The target is a bacterial RelE domain protein, the toxin component of a toxin-antitoxin system.

Target sequence: MAKLTEKQNREVPFELCFKYHLENGYTFKELTPENVKQFQIFLNKVSQMTVTQVDKAYSHKPDTDDVYNGMQVYHYAVTEVFRIHVVIEAGYYKIIRLDPRHKVHRS

Starting nanobody (VHH), numbered sequentially along the chain: QVQLQESGGGLVQAGGSLRLSCAVSGITVSSTFMYWYRQAPGKQRELVAIITPDSNLMYADSAKGRFTISRDNTKNTVYLQMDNLKPEDTAVYYCNAAAYSDDYWGQGTQVTVSS

Co-folded model of the target and the binder:
């Protein structure tokens, strides 16, 4: 599988969903005050973007081993280090981890 | 302390080219999400291009294929090469950095494309 939903109409607004419980160790508790501000800036930027624009700027190639409930997990860069992790389900980007220190899939 | 200074704007004929520069101090462009925005009279400011710390590039549809964002890490400078310019590209162009806990903006540089 190549890119996240590239073959679908991706000129729709990007929307992030908090359906699932965030994984222990990757919740809001892990965010410093600086991380909270960084996340807010990211949300403000992406709120003005389509899915295509967000993916080109912020998404990274997925690790094919990073799977959640049978779904490929995708990573989005909030900063050079801070990642959020999502699955795409029913047309929504559903967050499962806040990773401010880039602990998951660190090369 | 963080400063962004754009240059390279001006008046150009349709079909021409311009290269905008954004000299940055107080932050390192190679580790920072860097953006170009533009605002035409009477319109909302709109995203033009992004270059990220991982060197991902994004372009708005209006810029795709004609504009190229780049950076020179030794000069701590970001560029926007604009080719095949159209009157619709007339706007004030802004450099923007999402760094630390803030958004930083330059003063803007006017680009005017005449028919």
């Amino acid at each position: 599988m190549a890119k996240l939903t590239e073959k679908q109409n991706r000129e729709v607004p990007f929307e992030l969903c908090f359906k699932y419980h965030l994984e222990n160790g990757y919740t809001f508790k892990e965010l410093t005050p600086e991380n909270v501000k960084q996340f807010q800036i990211f949300l403000n930027k992406v709120s003005q973007m389509t899915v295509t624009q967000v993916d080109k700027a912020y998404s990274h190639k997925p690790d094919t081993d990073d799977v959640y409930n049978g779904m490929q997990v995708y990573h989005y860069a909030v900063t050079e280090v801070f990642r959020i992790h999502v699955v795409i389900e029913a047309g929504y980007y559903k967050i499962i981890r806040l990773d401010p220190r880039h602990k998951v899939h660190r090369s | 302390q963080v400063q962004l200074q754009e240059s390279g704007g001006g008046l150009v004929q349709a079909g021409g080219s311009l290269r905008l520069s954004c000299a940055v101090s107080g932050i390192t462009v190679s580790s920072t999400f860097m953006y170009w925005y533009r605002q035409a009279p009477g319109k909302q400011r709109e995203l033009v291009a992004i270059i990220t710390p991982d060197s991902n590039l994004m372009y708005a549809d209006s810029a795709k294929g004609r504009f190229t964002i780049s950076r020179d890490n030794t000069k701590n400078t970001v560029y926007l090469q604009m080719d095949n310019l159209k009157p619709e590209d007339t706007a004030v162009y802004y450099c923007n950095a999402a760094a630390y806990s803030d958004d930083y903006w330059g003063q803007g540089t006017q680009v005017t494309v005449s028919s």

All structures and binding outcomes described here came from a model, and none was measured.

## Round 1: Ile50

Mutating the binder's isoleucine 50 to phenylalanine, in CDR2, caused a large predicted loss of binding. Ile50 had made only glancing contact with target Met49, Ala57 and Tyr58, and with phenylalanine there the model could not place the nanobody reliably. A light contact need not mean spare room, and the rigid ring was probably too bulky for this space. The starting design remained the best design so far.

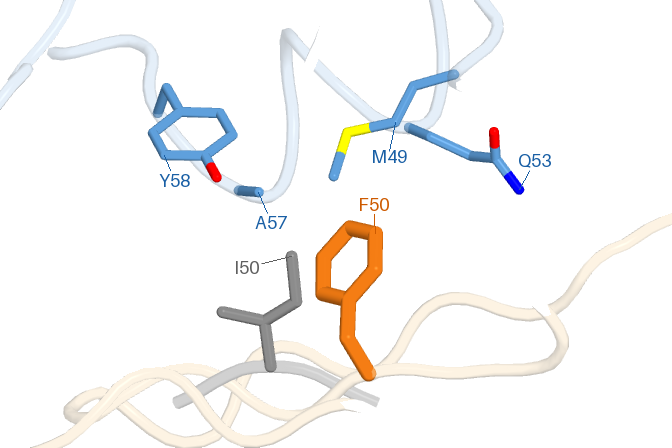
Isoleucine 50 to phenylalanine, with the old side chain in gray, the new one in orange, and target Met49, Gln53, Ala57 and Tyr58 in blue. Only one of the repeated predictions is pictured each time, with dashes for its possible hydrogen bonds; the text goes by what most predictions agree on, which may be fewer bonds.

## Round 2: Asp102

In CDR3, changing aspartate 102 to isoleucine left predicted binding about the same. Both side chains merely grazed target Ile41. A hydrophobic residue beside a hydrophobic partner usually helps only if the two bury surface together, and this pair showed no closer packing. The mutation was not kept.

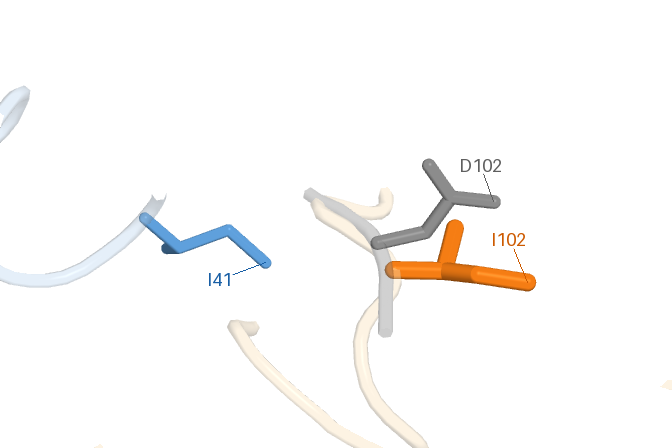
Aspartate 102 to isoleucine, beside target Ile41.

## Round 3: Asp102

Changing the same aspartate 102 to threonine gave a poorer predicted binder. The aspartate had only brushed target Ile41, and the threonine variant had no dependable pose to compare with it. Since isoleucine had also removed the negative charge, at no evident cost, neither charge nor contacts explained the result. Asp102 stayed.

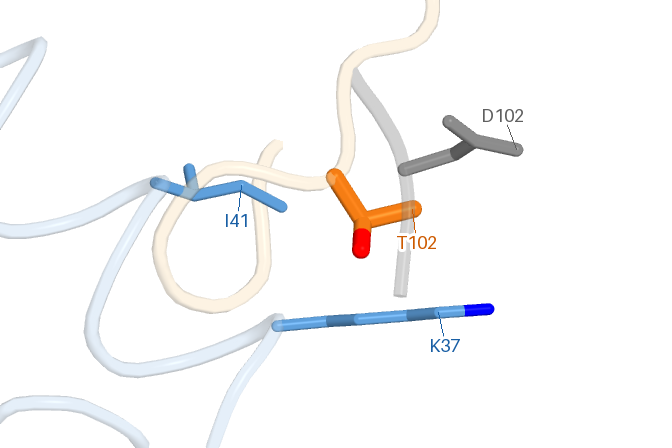
Aspartate 102 to threonine, laid onto the earlier design's pose, with target Lys37 and Ile41.

## Round 4: Phe33

The CDR1 mutation of phenylalanine 33 to histidine made no clear difference to predicted binding. Histidine preserved the packing against target Tyr58 and added a hydrogen bond to the backbone of target Ala57. Elsewhere, binder Ser101 gained packing against target Glu34 and a hydrogen bond to target Gln38.

The smaller, polar ring seemed an adequate substitute, but new hydrogen bonds may only repay the cost of pulling polar groups out of water. Phe33 was retained.

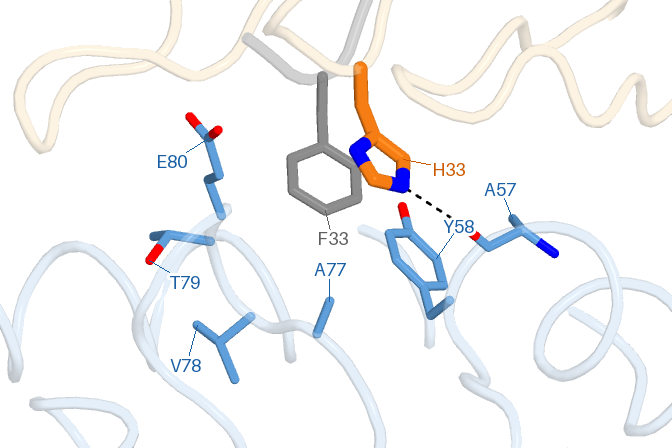
Phenylalanine 33 to histidine, with target Ala57, Tyr58 and Ala77 through Glu80.

## Round 5: Met58

Predicted binding was much weaker after mutation of methionine 58 to tyrosine in CDR2. The methionine had rested against target Gln53 and Lys56, whereas the tyrosine variant found no convincing placement. Methionine can bend to follow a surface, and a broad, stiff ring may have been unable to fit against this target helix. The mutation was dropped.

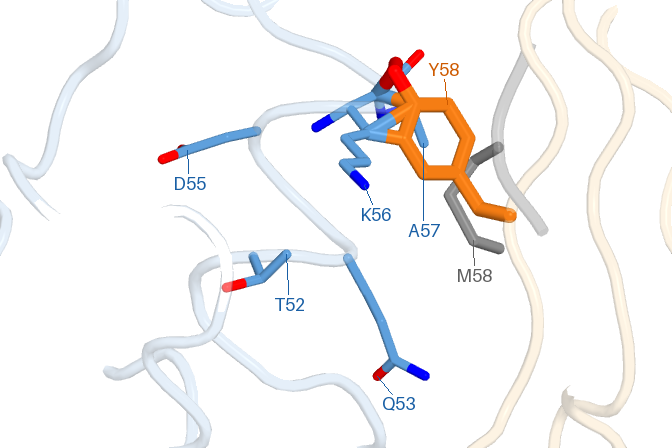
Methionine 58 to tyrosine, near target Gln53, Lys56 and Ala57.

## Round 6: Leu57

Next door in CDR2, changing leucine 57 to tryptophan made the nanobody far less likely to bind, by the model. Leu57 had scarcely reached target Lys56, so lost contact could not readily explain why the modelled complex became uncertain. The large indole ring might have disturbed the shape of the binder's own loop. The best design so far was unchanged.

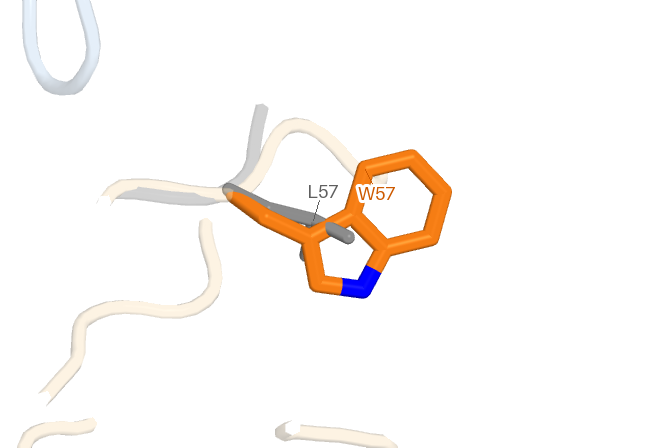
Leucine 57 to tryptophan, overlaid on the earlier design's pose, with no target residue near enough to draw.

## Round 7: Asp103

Mutating aspartate 103 to leucine in CDR3 was predicted to weaken binding greatly. Asp103 had packed against target Ile41 and formed a salt bridge with target Lys45, and without it the model gave no trustworthy pose. Leucine could in principle suit a neighboring isoleucine, but it offers nothing to a lysine's positive charge. The charge pairing was therefore probably the more valuable role, and Asp103 was kept.

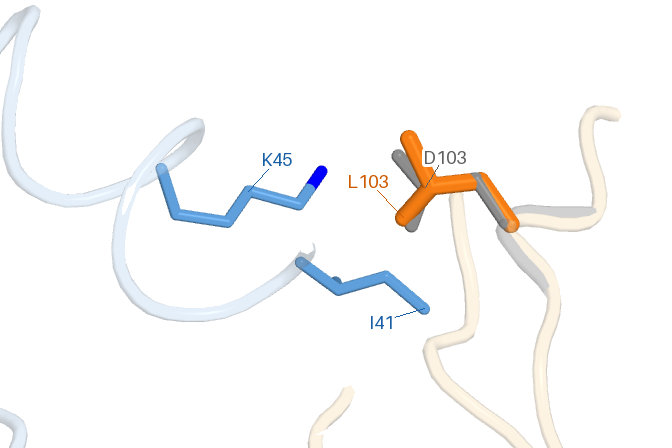
Aspartate 103 to leucine, placed on the earlier design's pose, with target Ile41 and Lys45.

## Round 8: Asn96

At the base of CDR3, the mutation of asparagine 96 to glutamine brought a large predicted loss. Asn96 had been hydrogen-bonded to target Lys45, while the variant's position on the target was unresolved. Glutamine carries the same amide on a chain one carbon longer, which suggested that this site depended on exact reach as well as chemistry. The asparagine stayed.

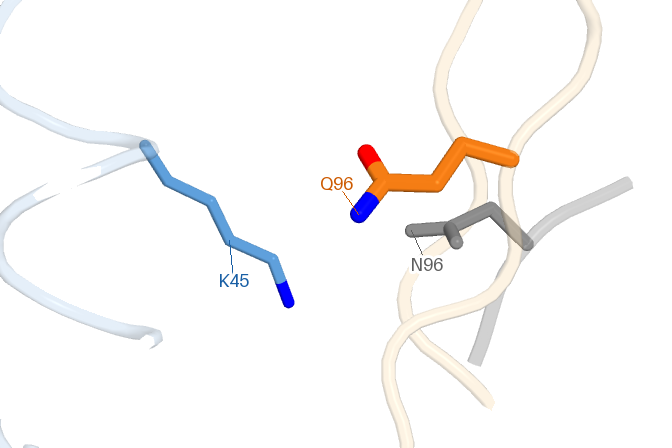
Asparagine 96 to glutamine, beside target Lys45.

## Round 9: Asn56

Changing asparagine 56 to lysine in CDR2 produced a better predicted binder. The asparagine had only skimmed the target's Lys56, but the binder's new lysine formed a hydrogen bond to the backbone of target Ser59. Its longer, flexible chain plausibly carried a hydrogen bond donor to a carbonyl that asparagine could not reach. This variant became the best design so far, and the next mutations were made on it.

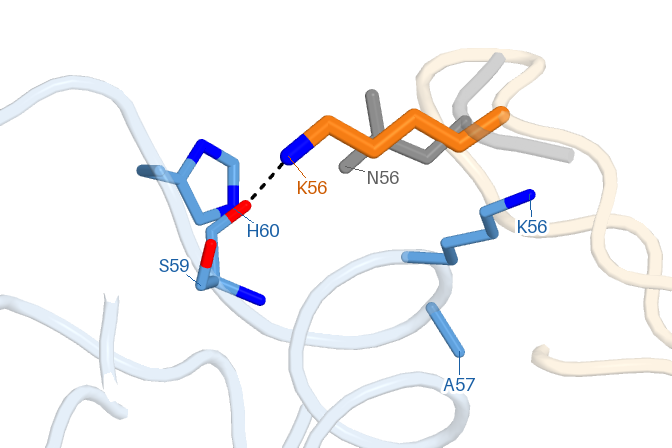
Asparagine 56 to lysine, with target Lys56, Ala57, Ser59 and His60.

## Round 10: Phe33

A large predicted loss followed the mutation of phenylalanine 33 to proline. In the best design so far, the ring lay against target Tyr58 and now also Ala77 and Thr79. The proline variant could not be positioned with confidence. Proline removes the aromatic face and restricts the backbone, so it may have both emptied the site and distorted CDR1. It was discarded.

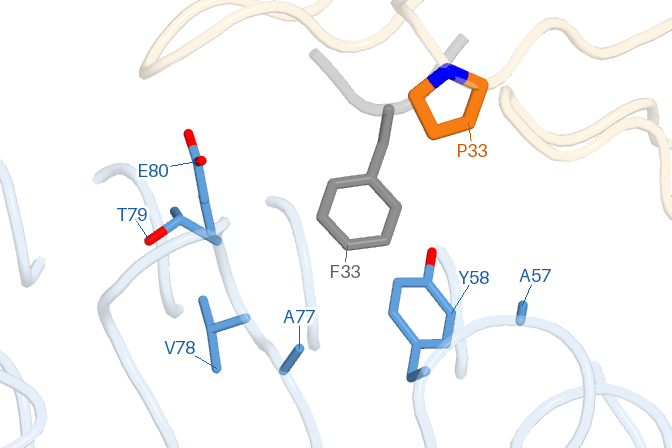
Phenylalanine 33 to proline, near target Tyr58, Ala77 and Thr79.

## Round 11: Phe33

Mutating phenylalanine 33 to lysine gave a much poorer predicted binder. Lysine packed against target Ala57 and Tyr58 but no longer against Ala77 or Thr79. CDR2 lost the packing of Thr52 on target Ala57 and of Pro53 on target Glu80, along with the bond from Lys56 to target Ser59.

In exchange, framework Arg45 and Leu47 made backbone hydrogen bonds to target Gln48, and binder Ile50 met target Met49. The pattern suggested that, without a flat group at position 33, the nanobody had shifted into a less favorable fit. Phe33 stayed.

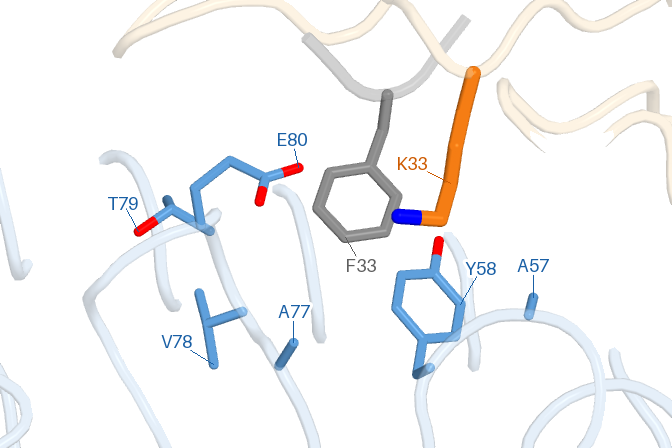
Phenylalanine 33 to lysine, with target Ala57, Tyr58 and Ala77 through Glu80.

## Round 12: Tyr100

Predicted binding was essentially unchanged by mutating tyrosine 100 to glycine in CDR3. The tyrosine had made only faint contact with target Glu34 and Gln38, and the glycine formed a backbone hydrogen bond to that same glutamine. Either the ring had contributed little or the new bond offset its removal. The mutation was not carried forward.

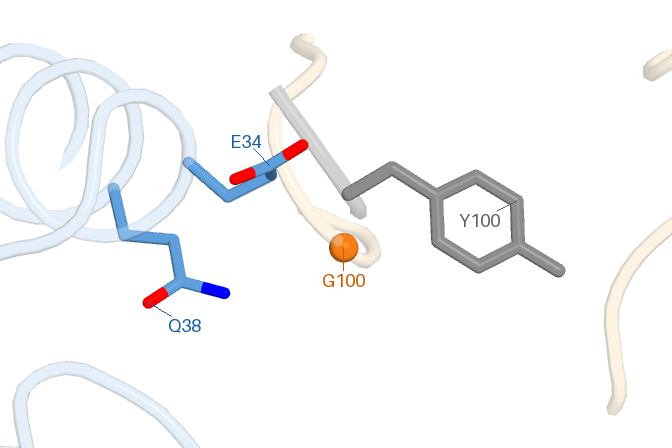
Tyrosine 100 to glycine, beside target Glu34 and Gln38.

## Round 13: Met58

Changing methionine 58 to isoleucine yielded neither a clear predicted gain nor a loss. Isoleucine kept the packing against target Gln53 and Lys56 and extended it to Ala57. Binder Ile50 also settled against target Met49, and binder Leu57 made a backbone hydrogen bond to target Lys56.

However, binder Phe33 lost contact with target Thr79, binder Pro53 left target Glu80, and binder Lys56 gave up its bond to target Ser59. These changes apparently cancelled out, and Met58 remained.

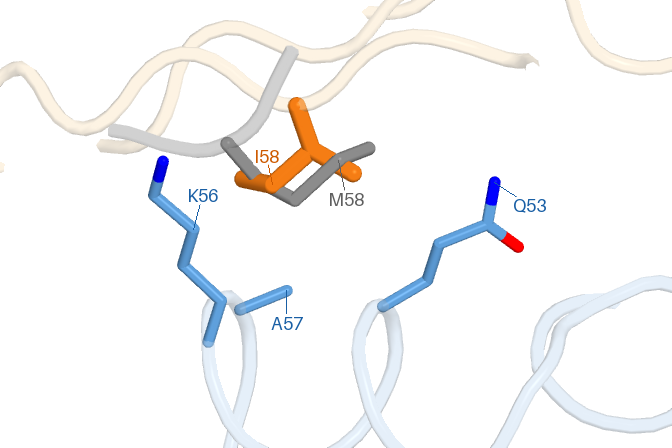
Methionine 58 to isoleucine, with target Gln53, Lys56 and Ala57.

## Round 14: Met58

The mutation of methionine 58 to valine was predicted to strengthen binding. Like isoleucine, valine lay against target Gln53, Lys56 and Ala57 and brought binder Ile50 onto target Met49. Unlike isoleucine, it spared the contacts with target Glu80 and Ser59. Binder Phe33 again lost target Thr79, and framework Tyr37 lost its hydrogen bond to target Lys45.

Taken with the tyrosine and isoleucine results, this suggested that a compact hydrophobic side chain let CDR2 sit most comfortably against the helix. Val58 joined Lys56 in the best design so far.

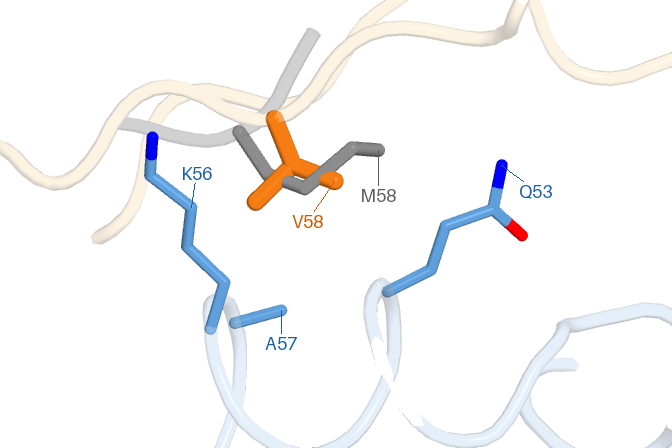
Methionine 58 to valine, with target Gln53, Lys56 and Ala57.

## Round 15: Ser101

After mutation of serine 101 to threonine in CDR3, the nanobody was about as likely to bind as before, by the model. Serine had packed against target Lys37, and threonine reached target Glu34 as well. An extra methyl group among such charged, flexible side chains probably buried too little surface to matter. Ser101 was retained.

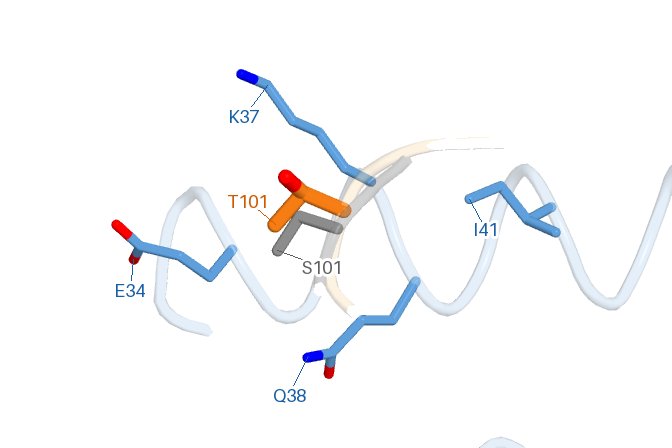
Serine 101 to threonine, near target Glu34, Lys37, Gln38 and Ile41.

## Round 16: Lys56

Changing the binder's lysine 56 to tyrosine made predicted binding far weaker. The lysine had donated a hydrogen bond to the backbone of target Ser59, and the tyrosine variant yielded no credible complex. Tyrosine can also donate a hydrogen bond, but its rigid ring may have fitted poorly where the smaller asparagine and the slender lysine had been accommodated. The lysine was kept.

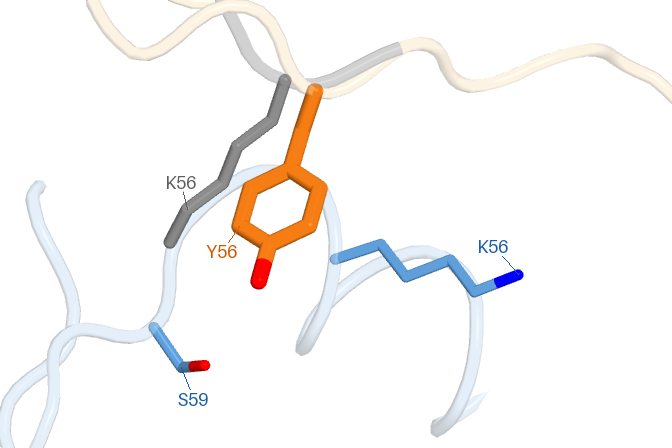
Binder lysine 56 to tyrosine, beside target Lys56 and Ser59.

## Round 17: Tyr35

In CDR1, mutating tyrosine 35 to valine led to a large predicted loss. Tyr35 had done two jobs, packing against target Lys45 and hydrogen-bonding to target Tyr58. With valine, the model was unsure where the nanobody sat. Valine is short and lacks a hydroxyl, so it probably could do neither job, although this round did not show which mattered more. The mutation was rejected.

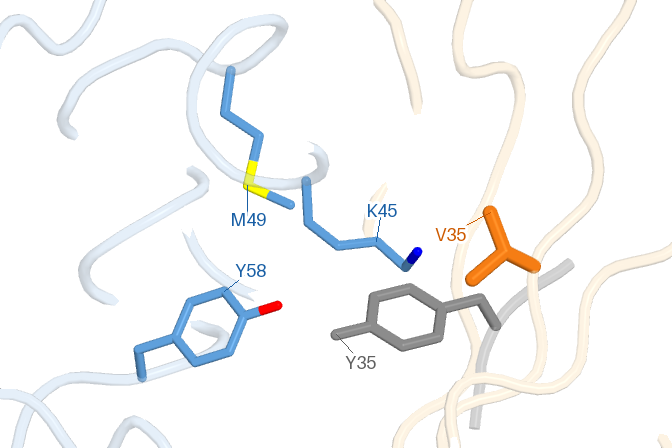
Tyrosine 35 to valine, with target Lys45, Met49 and Tyr58.

## Round 18: Leu57

Changing leucine 57 to asparagine gave a comparable predicted binder. Both residues made a backbone hydrogen bond to target Lys56, an interaction that needs no particular side chain. Set beside the tryptophan result on the starting design, this hinted that the position tolerated polarity more readily than bulk. Leu57 stayed in place.

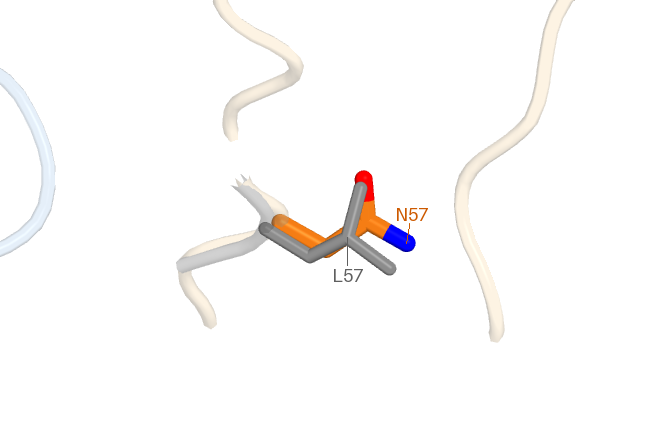
Leucine 57 to asparagine, with no target residue close enough to be shown.

## Round 19: Phe33

Mutating phenylalanine 33 to arginine gave a predicted gain. Arginine kept the packing against target Tyr58 and added hydrogen bonds to the backbone of target Ala57, Ala77 and Val78. Binder Tyr59 gained a backbone hydrogen bond to target Gln53. Binder Lys56 traded its bond to target Ser59 for packing against target Lys56, so that bond was apparently dispensable.

Positive charge alone was an unlikely explanation, since lysine at position 33 had fared badly in an earlier design. Arginine's guanidinium group is flat, like the phenylalanine and histidine rings, and it donates hydrogen bonds in several directions. It plausibly stood in for the ring while satisfying the surrounding carbonyls. The mutation was kept.

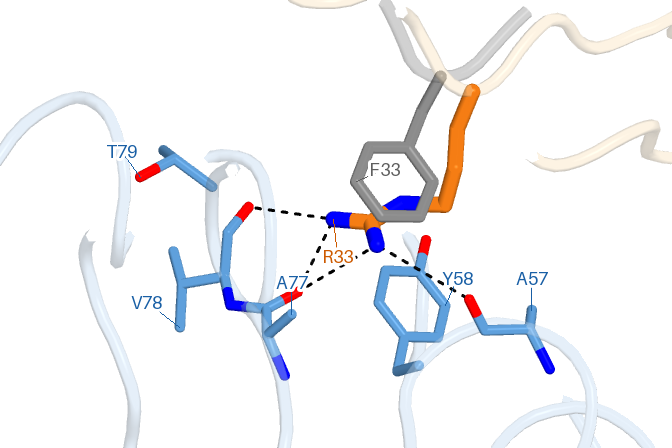
Phenylalanine 33 to arginine, with target Ala57, Tyr58, Ala77, Val78 and Thr79.

## The resulting design

The best design overall combined asparagine 56 to lysine, methionine 58 to valine and phenylalanine 33 to arginine. It was a far better predicted binder than the starting nanobody, and its interface was modelled with confidence.

Final sequence: QVQLQESGGGLVQAGGSLRLSCAVSGITVSSTRMYWYRQAPGKQRELVAIITPDSKLVYADSAKGRFTISRDNTKNTVYLQMDNLKPEDTAVYYCNAAAYSDDYWGQGTQVTVSS

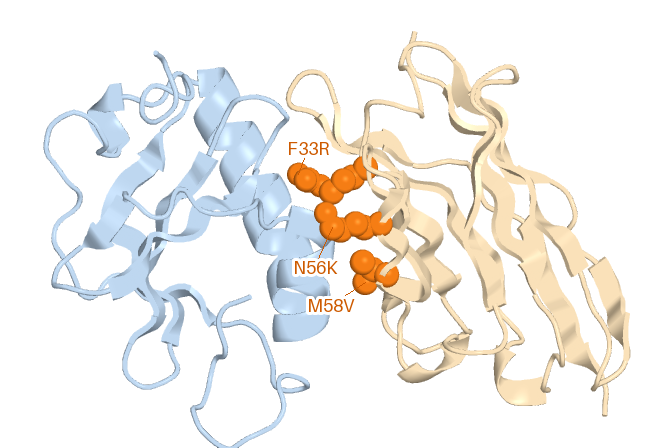
The whole final complex, with the target in pale blue, the binder in pale orange and the side chains that differ from the start as orange spheres.

## What the predictions favored

Around target Lys45, the predictions favored keeping the binder's original partners: Tyr35 for packing and for its bond to target Tyr58, Asn96 for a short amide, and Asp103 for a salt bridge. At binder position 33 they favored a flat group against target Tyr58, best of all an arginine that also bonded to the nearby target backbone.

In CDR2, the preferred residues were a long, flexible lysine at position 56 and a small hydrophobic valine at position 58. Binder Leu47 and Ile50 supplied hydrophobic packing against target Met49, while Leu57 and Tyr59 contributed backbone hydrogen bonds. The mutations tried at binder positions 100 to 102 offered no predicted gain, even when they added contacts.

The predictions argued against new aromatic bulk at binder positions 50, 56, 57 and 58, against proline or lysine at 33, and against threonine at 102. They also disfavored every replacement tried for binder Tyr35, Asn96 or Asp103, even one that lengthened the side chain by a single carbon.